Edits to a nanobody designed against a Deinococcus excisionase family protein

The target is an excisionase family DNA binding protein from Deinococcus.

Target sequence: MPRRKQDSGRELVPLVYTVQEVLASLNLSRNSVLKLLKNGELSSQKFGRKWLVPREAVQTFLHRHAEGQDE

Starting nanobody, numbered sequentially along the chain: QVQLVESGGGVVQPGRSLRLSCAASGSISSIRLMGWYRQAPGKQRELVASILAPPFGTNYADSVKGRFTISRDNSKNTMYLQMNSLKPEDTAVYYCYALALRLVGSDDFRPENYWGQGTQVTVSS

None of these binders has been made or tested, so every structure and binding effect described is a prediction.

1. The first design carries R32→F in the binder's CDR1. R32 lies against target L26 and hydrogen bonds to its backbone. For the binder in complex with the target, R32→F is predicted to reduce affinity, and the starting design remains the parent. The variant cannot be placed reliably on the target. Phenylalanine could still cover a leucine, but its ring has no hydrogen bond donor, which probably matters beside an exposed backbone carbonyl.

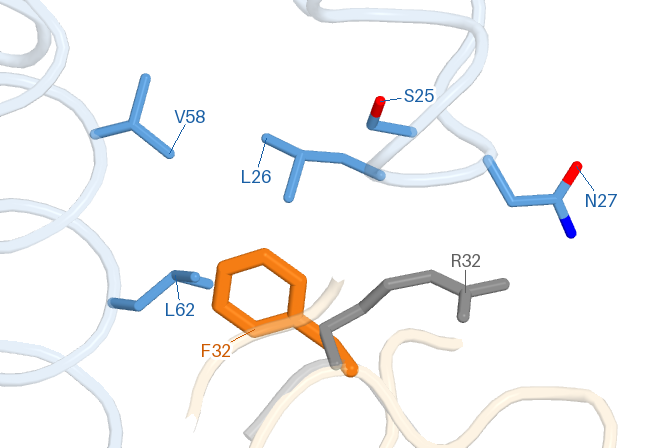
R32→F laid onto the parent's pose near target S25, L26 and N27, with the old side chain gray, the new one orange and target residues blue. Dashes in these pictures mark polar contacts in a single prediction; the description keeps to bonds found in a majority of the models.

2. This design combines L33→A + P54→L. Binder L33, in CDR1, rests on target L62 and H63, while P54, in CDR2, makes a backbone hydrogen bond to target S25. In silico, affinity declines relative to the parent, and both edits are dropped. The binding mode is uncertain. Alanine removes most of a hydrophobic side chain and losing proline may loosen the loop, so either could be responsible.

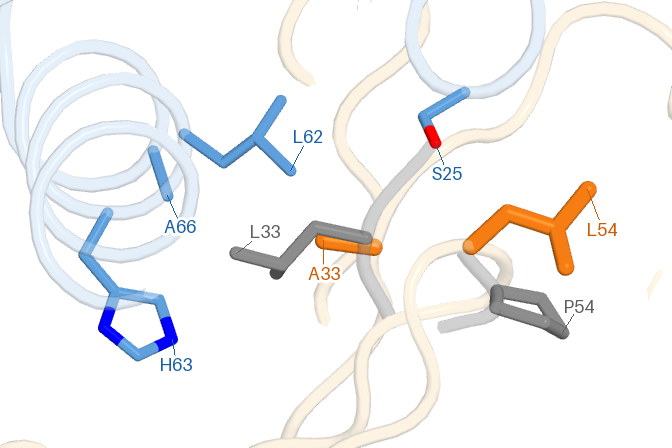
L33→A + P54→L, with target S25, L62 and H63.

3. The edit L103→R replaces a CDR3 leucine that contacts L28 in a target loop. Predicted engagement of the target intensifies, and this design becomes the parent. R103 hydrogen bonds to both the side chain and the backbone of target N27. Elsewhere, binder R32 gains a hydrogen bond to the backbone of target S25, and binder D107 bonds through its backbone to target K35, although the salt bridge between binder D108 and K35 is lost. A long hydrogen bond donor seems to use this polar stretch of loop better than leucine does.

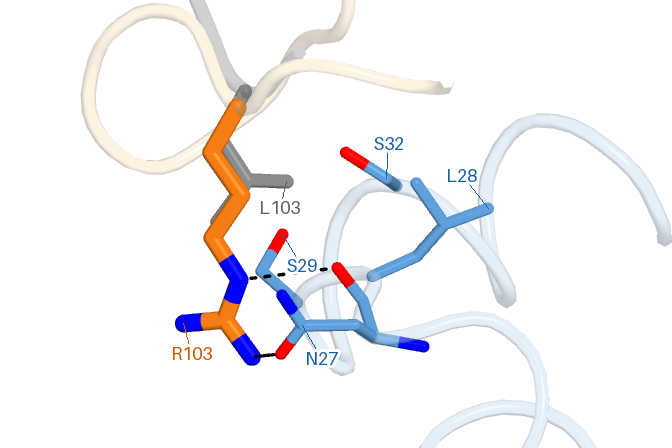
L103→R, with target N27, L28 and S29.

4. In L33→H + D108→N, the binder's L33 starts out against target L62 and H63, and D108, in CDR3, has a backbone hydrogen bond to target S32. The computed verdict is a loss, and the parent stands. No dependable complex emerges. Histidine brings a polar ring to a hydrophobic contact, whereas asparagine could keep the backbone bond but removes a negative charge near target K35. The two effects cannot be separated.

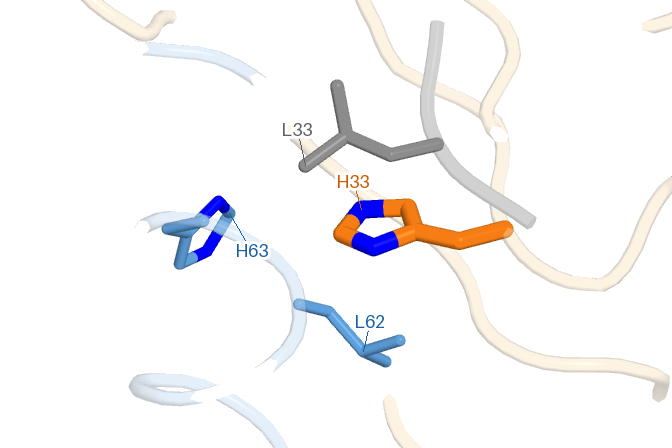
L33→H, with target L62 and H63.

5. The pair L101→W + R103→T alters CDR3, where L101 touches target L28 and R103 hydrogen bonds to target N27. In the modelled complex the pair is affinity-reducing, and it is discarded. The variant's contacts are unresolved. Threonine is probably too short to reproduce the arginine's bonds, and tryptophan may be too bulky for the space beside L28.

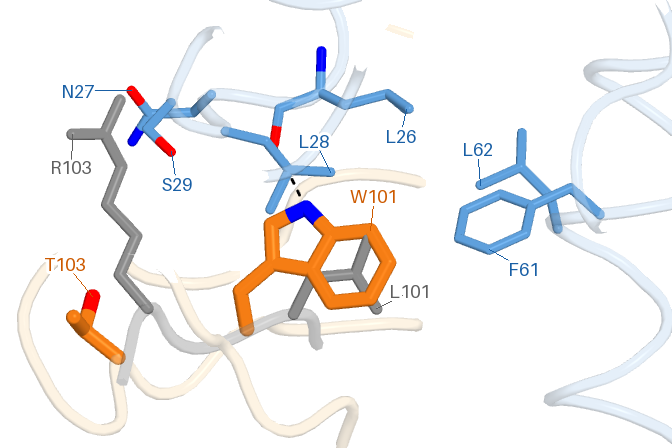
L101→W + R103→T, with target L26, N27, L28 and F61.

6. The single edit F109→I changes a CDR3 residue that sits among target L28, L36, F61 and H65. Computed affinity falls below that of the parent, which keeps F109. The variant has no well-defined position on the target. Since isoleucine is also hydrophobic, the likely issue is size and shape: a broad, flat ring can span these side chains where a smaller, branched group cannot.

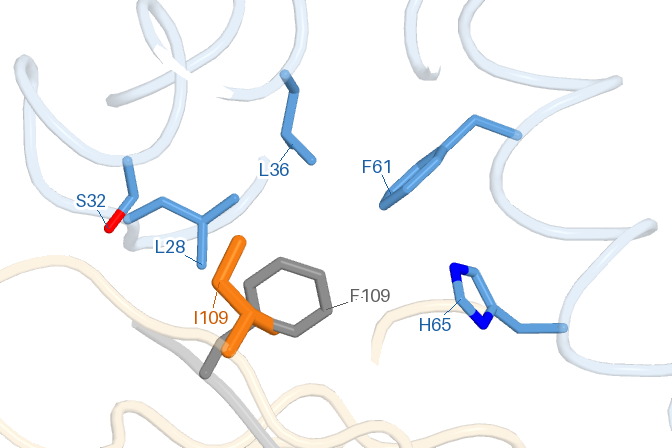
F109→I, with target L28, L36, F61 and H65.

7. With L33→T, the binder's contact with target L62 and H63 is edited on its own. Predicted engagement wanes sharply, and leucine is retained. The model offers no trustworthy arrangement of the two chains. Threonine is shorter, more polar and branched close to the backbone, so it plausibly fails to cover this face of the helix. Position 33 is evidently sensitive in itself, which fits designs 2 and 4 without clearing their other edits.

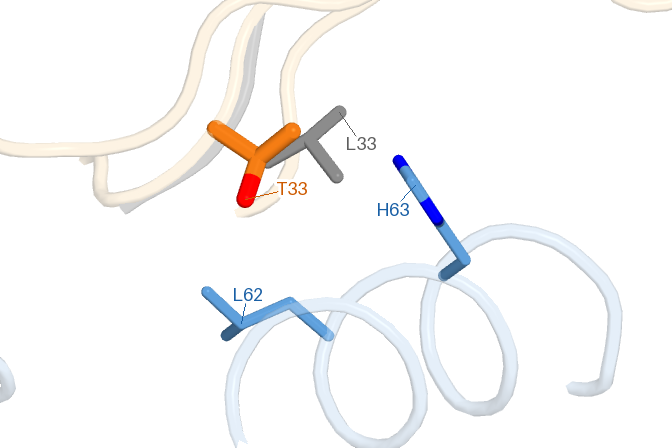
L33→T, with target L62 and H63.

8. The edits P55→K + N59→D both fall in CDR2, where P55 lies against target Y17 and N59 against target H63. The prediction is a loss, so neither is kept. How this variant would dock is unclear. Lysine gives up a rigid ring suited to lying on tyrosine, and aspartate puts a charge at the interface that may be costly to shield from water. Either could account for the result.

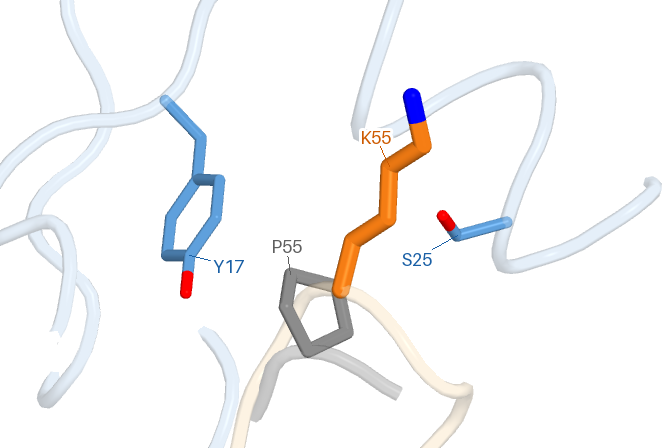
P55→K, with target Y17 and S25.

9. This design carries A53→V + Y97→D. Binder A53, in CDR2, only grazes target S25. Y97, at the base of CDR3, covers target A66 and E67 and hydrogen bonds to the E67 backbone. The combination is predicted to lower affinity and is set aside. No reliable contacts can be assigned. Aspartate may be repelled by E67, while valine may crowd the CDR2 loop.

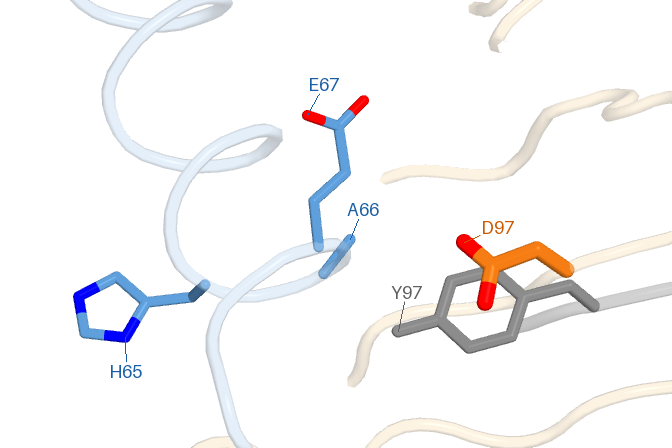
Y97→D, with target H65, A66 and E67.

10. In L52→M + N113→H, the CDR2 leucine contacts target Q59 and L62, and the CDR3 asparagine contacts target E67. In silico, affinity improves over the parent, and both edits are carried forward. M52 keeps the leucine's partners and also reaches target H63, while H113 touches target G68 as well as E67. The flexible methionine may follow the helix surface more closely, and the histidine ring may cover more of the helix end. The gain belongs to the pair, as neither edit is tried alone.

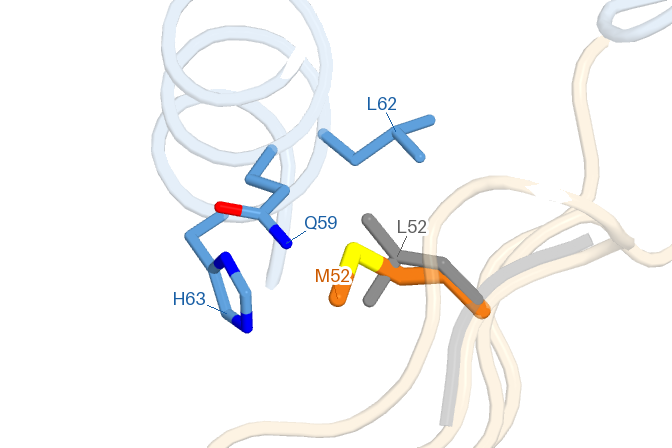
L52→M, with target Q59, L62 and H63.

11. The pair L99→I + D107→P lies in CDR3. L99 rests on target L62 and H65. D107 contacts target N31 and K35, hydrogen bonds to N31, and bonds through its backbone to target S32 and K35. Modelled engagement weakens greatly, and the parent is unchanged. The complex is too uncertain to interpret. Proline lacks an amide hydrogen and restricts the backbone, which could disrupt this polar network, but isoleucine's different branching may also spoil the fit at position 99.

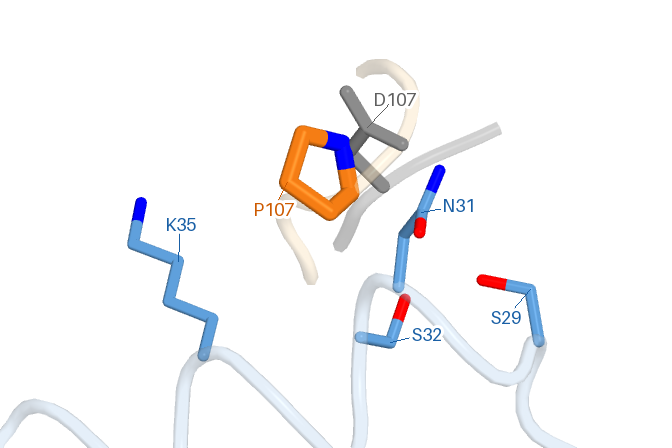
D107→P, with target S29, N31, S32 and K35.

12. The edit D108→Y replaces a binder residue whose contact in the parent is a backbone hydrogen bond to target S32. The computed verdict is a large loss, and D108 stays. The variant finds no convincing placement. The parent's contacts do not explain this, since tyrosine has the same backbone groups. Aspartate may help shape the loop or complement nearby target K35, an idea also compatible with the asparagine result in design 4.

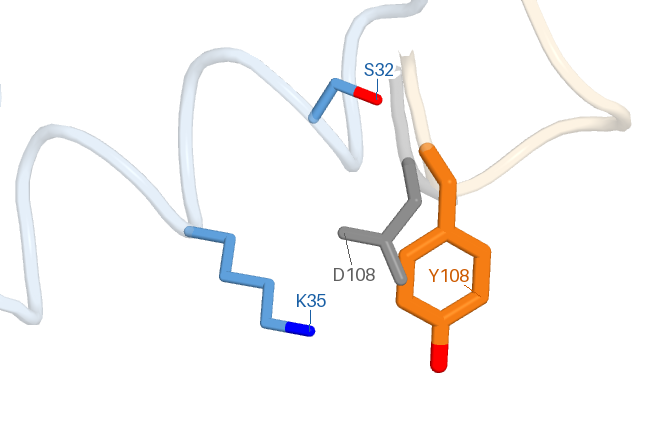
D108→Y, with target S32 and K35.

13. In Y97→Q + P111→I, binder Y97 again starts against target A66 and E67, bonded to the E67 backbone, and P111, in CDR3, lies on target H65. In complex with the target, the pair is predicted to be strongly affinity-reducing, and it is rejected. Its binding geometry is undetermined. Glutamine makes position 97 less hydrophobic, and removing the proline may release the bend that positions neighboring F109.

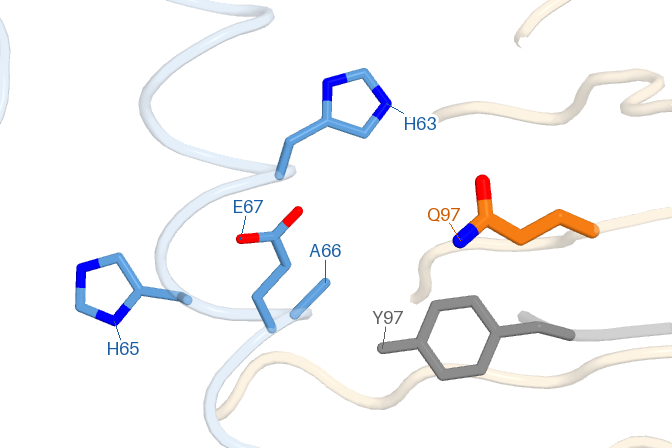
Y97→Q, with target H65, A66 and E67.

14. This design combines F56→Y + L99→F. Binder F56, in CDR2, nestles among target Y17, S25, L26 and V58, with backbone hydrogen bonds to target R55 and Q59. Binder L99 contacts target L62 and H65. Computed affinity drops far below that of the parent, which is retained. No credible pose results. Both edits add bulk at sites that may already be full, and the tyrosine hydroxyl could lack a partner in a largely nonpolar pocket.

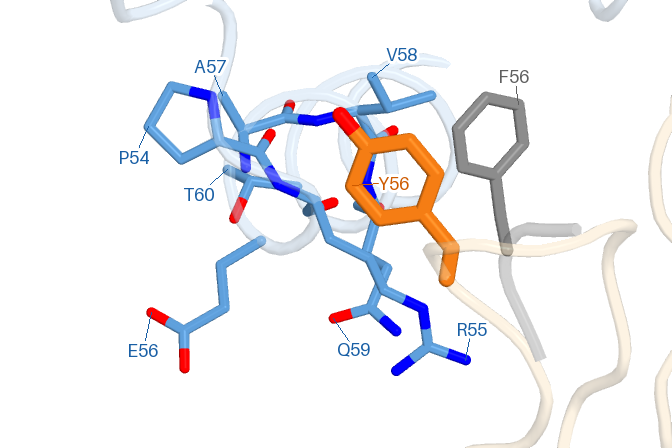
F56→Y laid onto the parent's pose, with target R55, V58 and Q59.

15. The edits L33→I + Y97→W alter the binder's contacts with target L62 and H63 and with target A66 and E67, respectively. Predicted engagement falls steeply, and both are dropped. The variant's orientation is unreliable. Isoleucine shares threonine's branching near the backbone, so position 33 may need leucine's shape as well as its hydrophobicity. Tryptophan could equally be too large at the helix end.

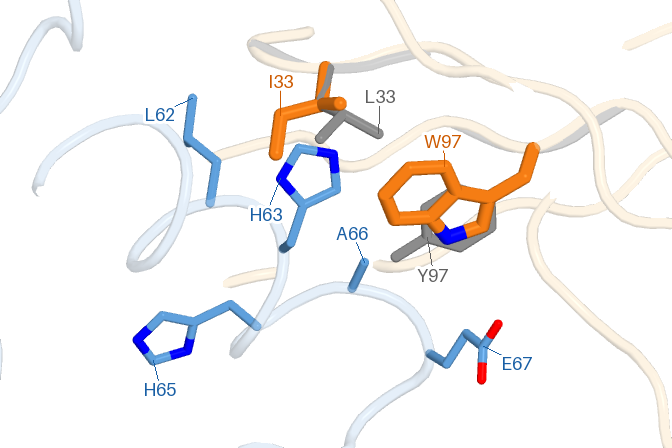
L33→I + Y97→W laid onto the parent's pose, with target L62, H63, A66 and E67.

16. In Y97→I + H113→N, binder Y97 covers target A66 and E67 and bonds to the E67 backbone, while H113, which reverts to the starting residue, touches target E67 and G68. The predicted verdict is a large gain, and this design becomes the parent. I97 only brushes A66, but N113 now lies against A66 and hydrogen bonds to its backbone. Binder L47 and S50 gain packing against target H63 as M52 loses it. Binder P54 regains its backbone bond to target S25, while binder P55 and F56 lose theirs to target R55 and Q59, respectively. A smaller, nonpolar residue at 97 may let the helix end settle against N113 and the framework, although neither edit is isolated.

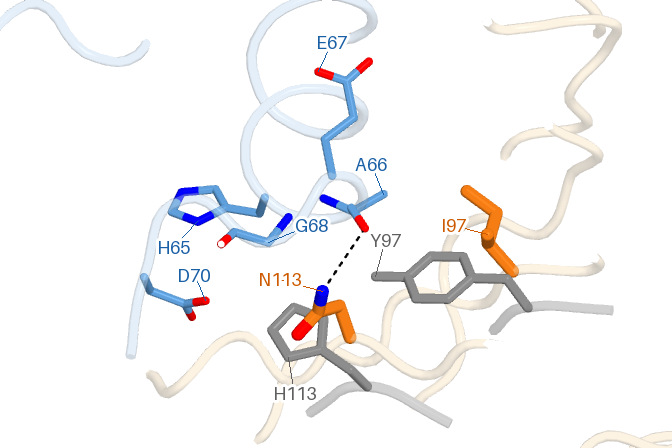
Y97→I + H113→N, with target A66, E67 and G68.

17. The pair I97→Y + D107→S restores tyrosine where binder I97 lightly touches target A66, and replaces the aspartate that hydrogen bonds to target N31 and, through its backbone, to S32 and K35. In silico, affinity declines steeply, and the parent stands. Y97 contacts A66 and bonds to its backbone, but S107 keeps only the backbone bond to S32. Binder F109 gains contact with target H65. Lost are the hydrogen bonds from binder Y37 to target E67 and from binder N59 to target R55, along with binder L47's contact with target H63. The thinner network at 107 and the returning bulk at 97 are both plausible causes.

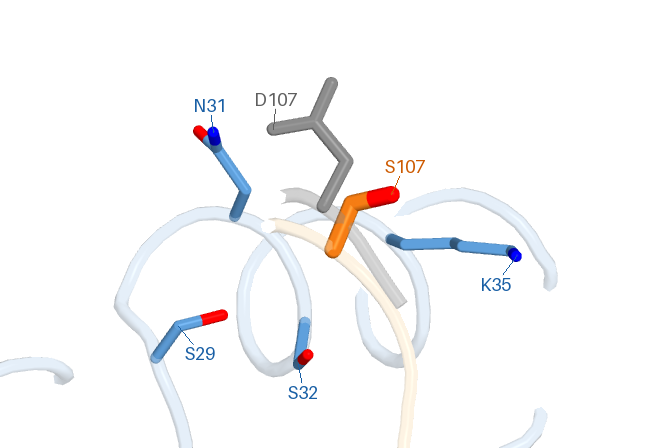
D107→S, with target N31, S32 and K35.

Design 16 is the best overall. It differs from the start by L52→M + Y97→I + L103→R and is predicted to bind far better, with moderate confidence in the modelled interface.

Final sequence: QVQLVESGGGVVQPGRSLRLSCAASGSISSIRLMGWYRQAPGKQRELVASIMAPPFGTNYADSVKGRFTISRDNSKNTMYLQMNSLKPEDTAVYYCIALALRRVGSDDFRPENYWGQGTQVTVSS

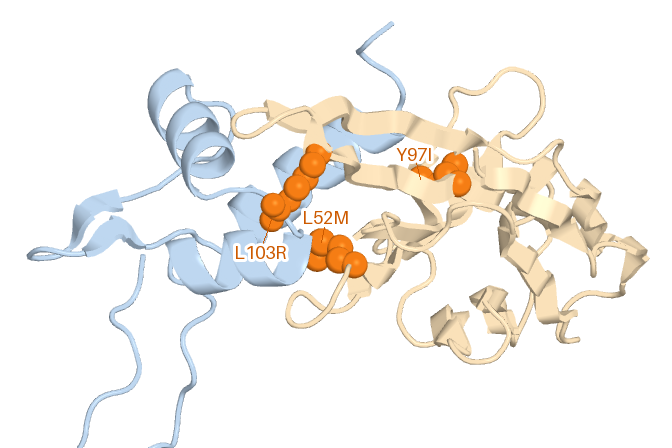
The final complex, with the target pale blue, the binder pale orange and the side chains that differ from the start as orange spheres.

The predictions favor a binder with closely fitted hydrophobic side chains along the target's helices. Binder L33, M52 and L99 surround target L62, F56 occupies the pocket formed by target Y17, V22, L26 and V58, and F109 spans target L28, L36 and F61, with binder L101 and P111 nearby. Single edits support leucine at 33 and an aromatic ring at 109. The evidence for the other hydrophobic positions comes from paired edits.

Around this core, the predictions favor polar partners: arginines at binder positions 32 and 103 for the target's L26 backbone and N27, and aspartates at 107 and 108 beside target N31, S32 and K35. Near target A66, the preferred combination is a compact isoleucine at 97 with asparagine at 113, even though tyrosine at 97 makes more direct contact. The predictions disfavor shortening or reshaping L33, shrinking F109, and placing aromatic rings at 32 or 108. Less certainly, they argue against enlarging F56, L99 or L101, replacing the prolines at 54, 55 and 111, and giving up D107.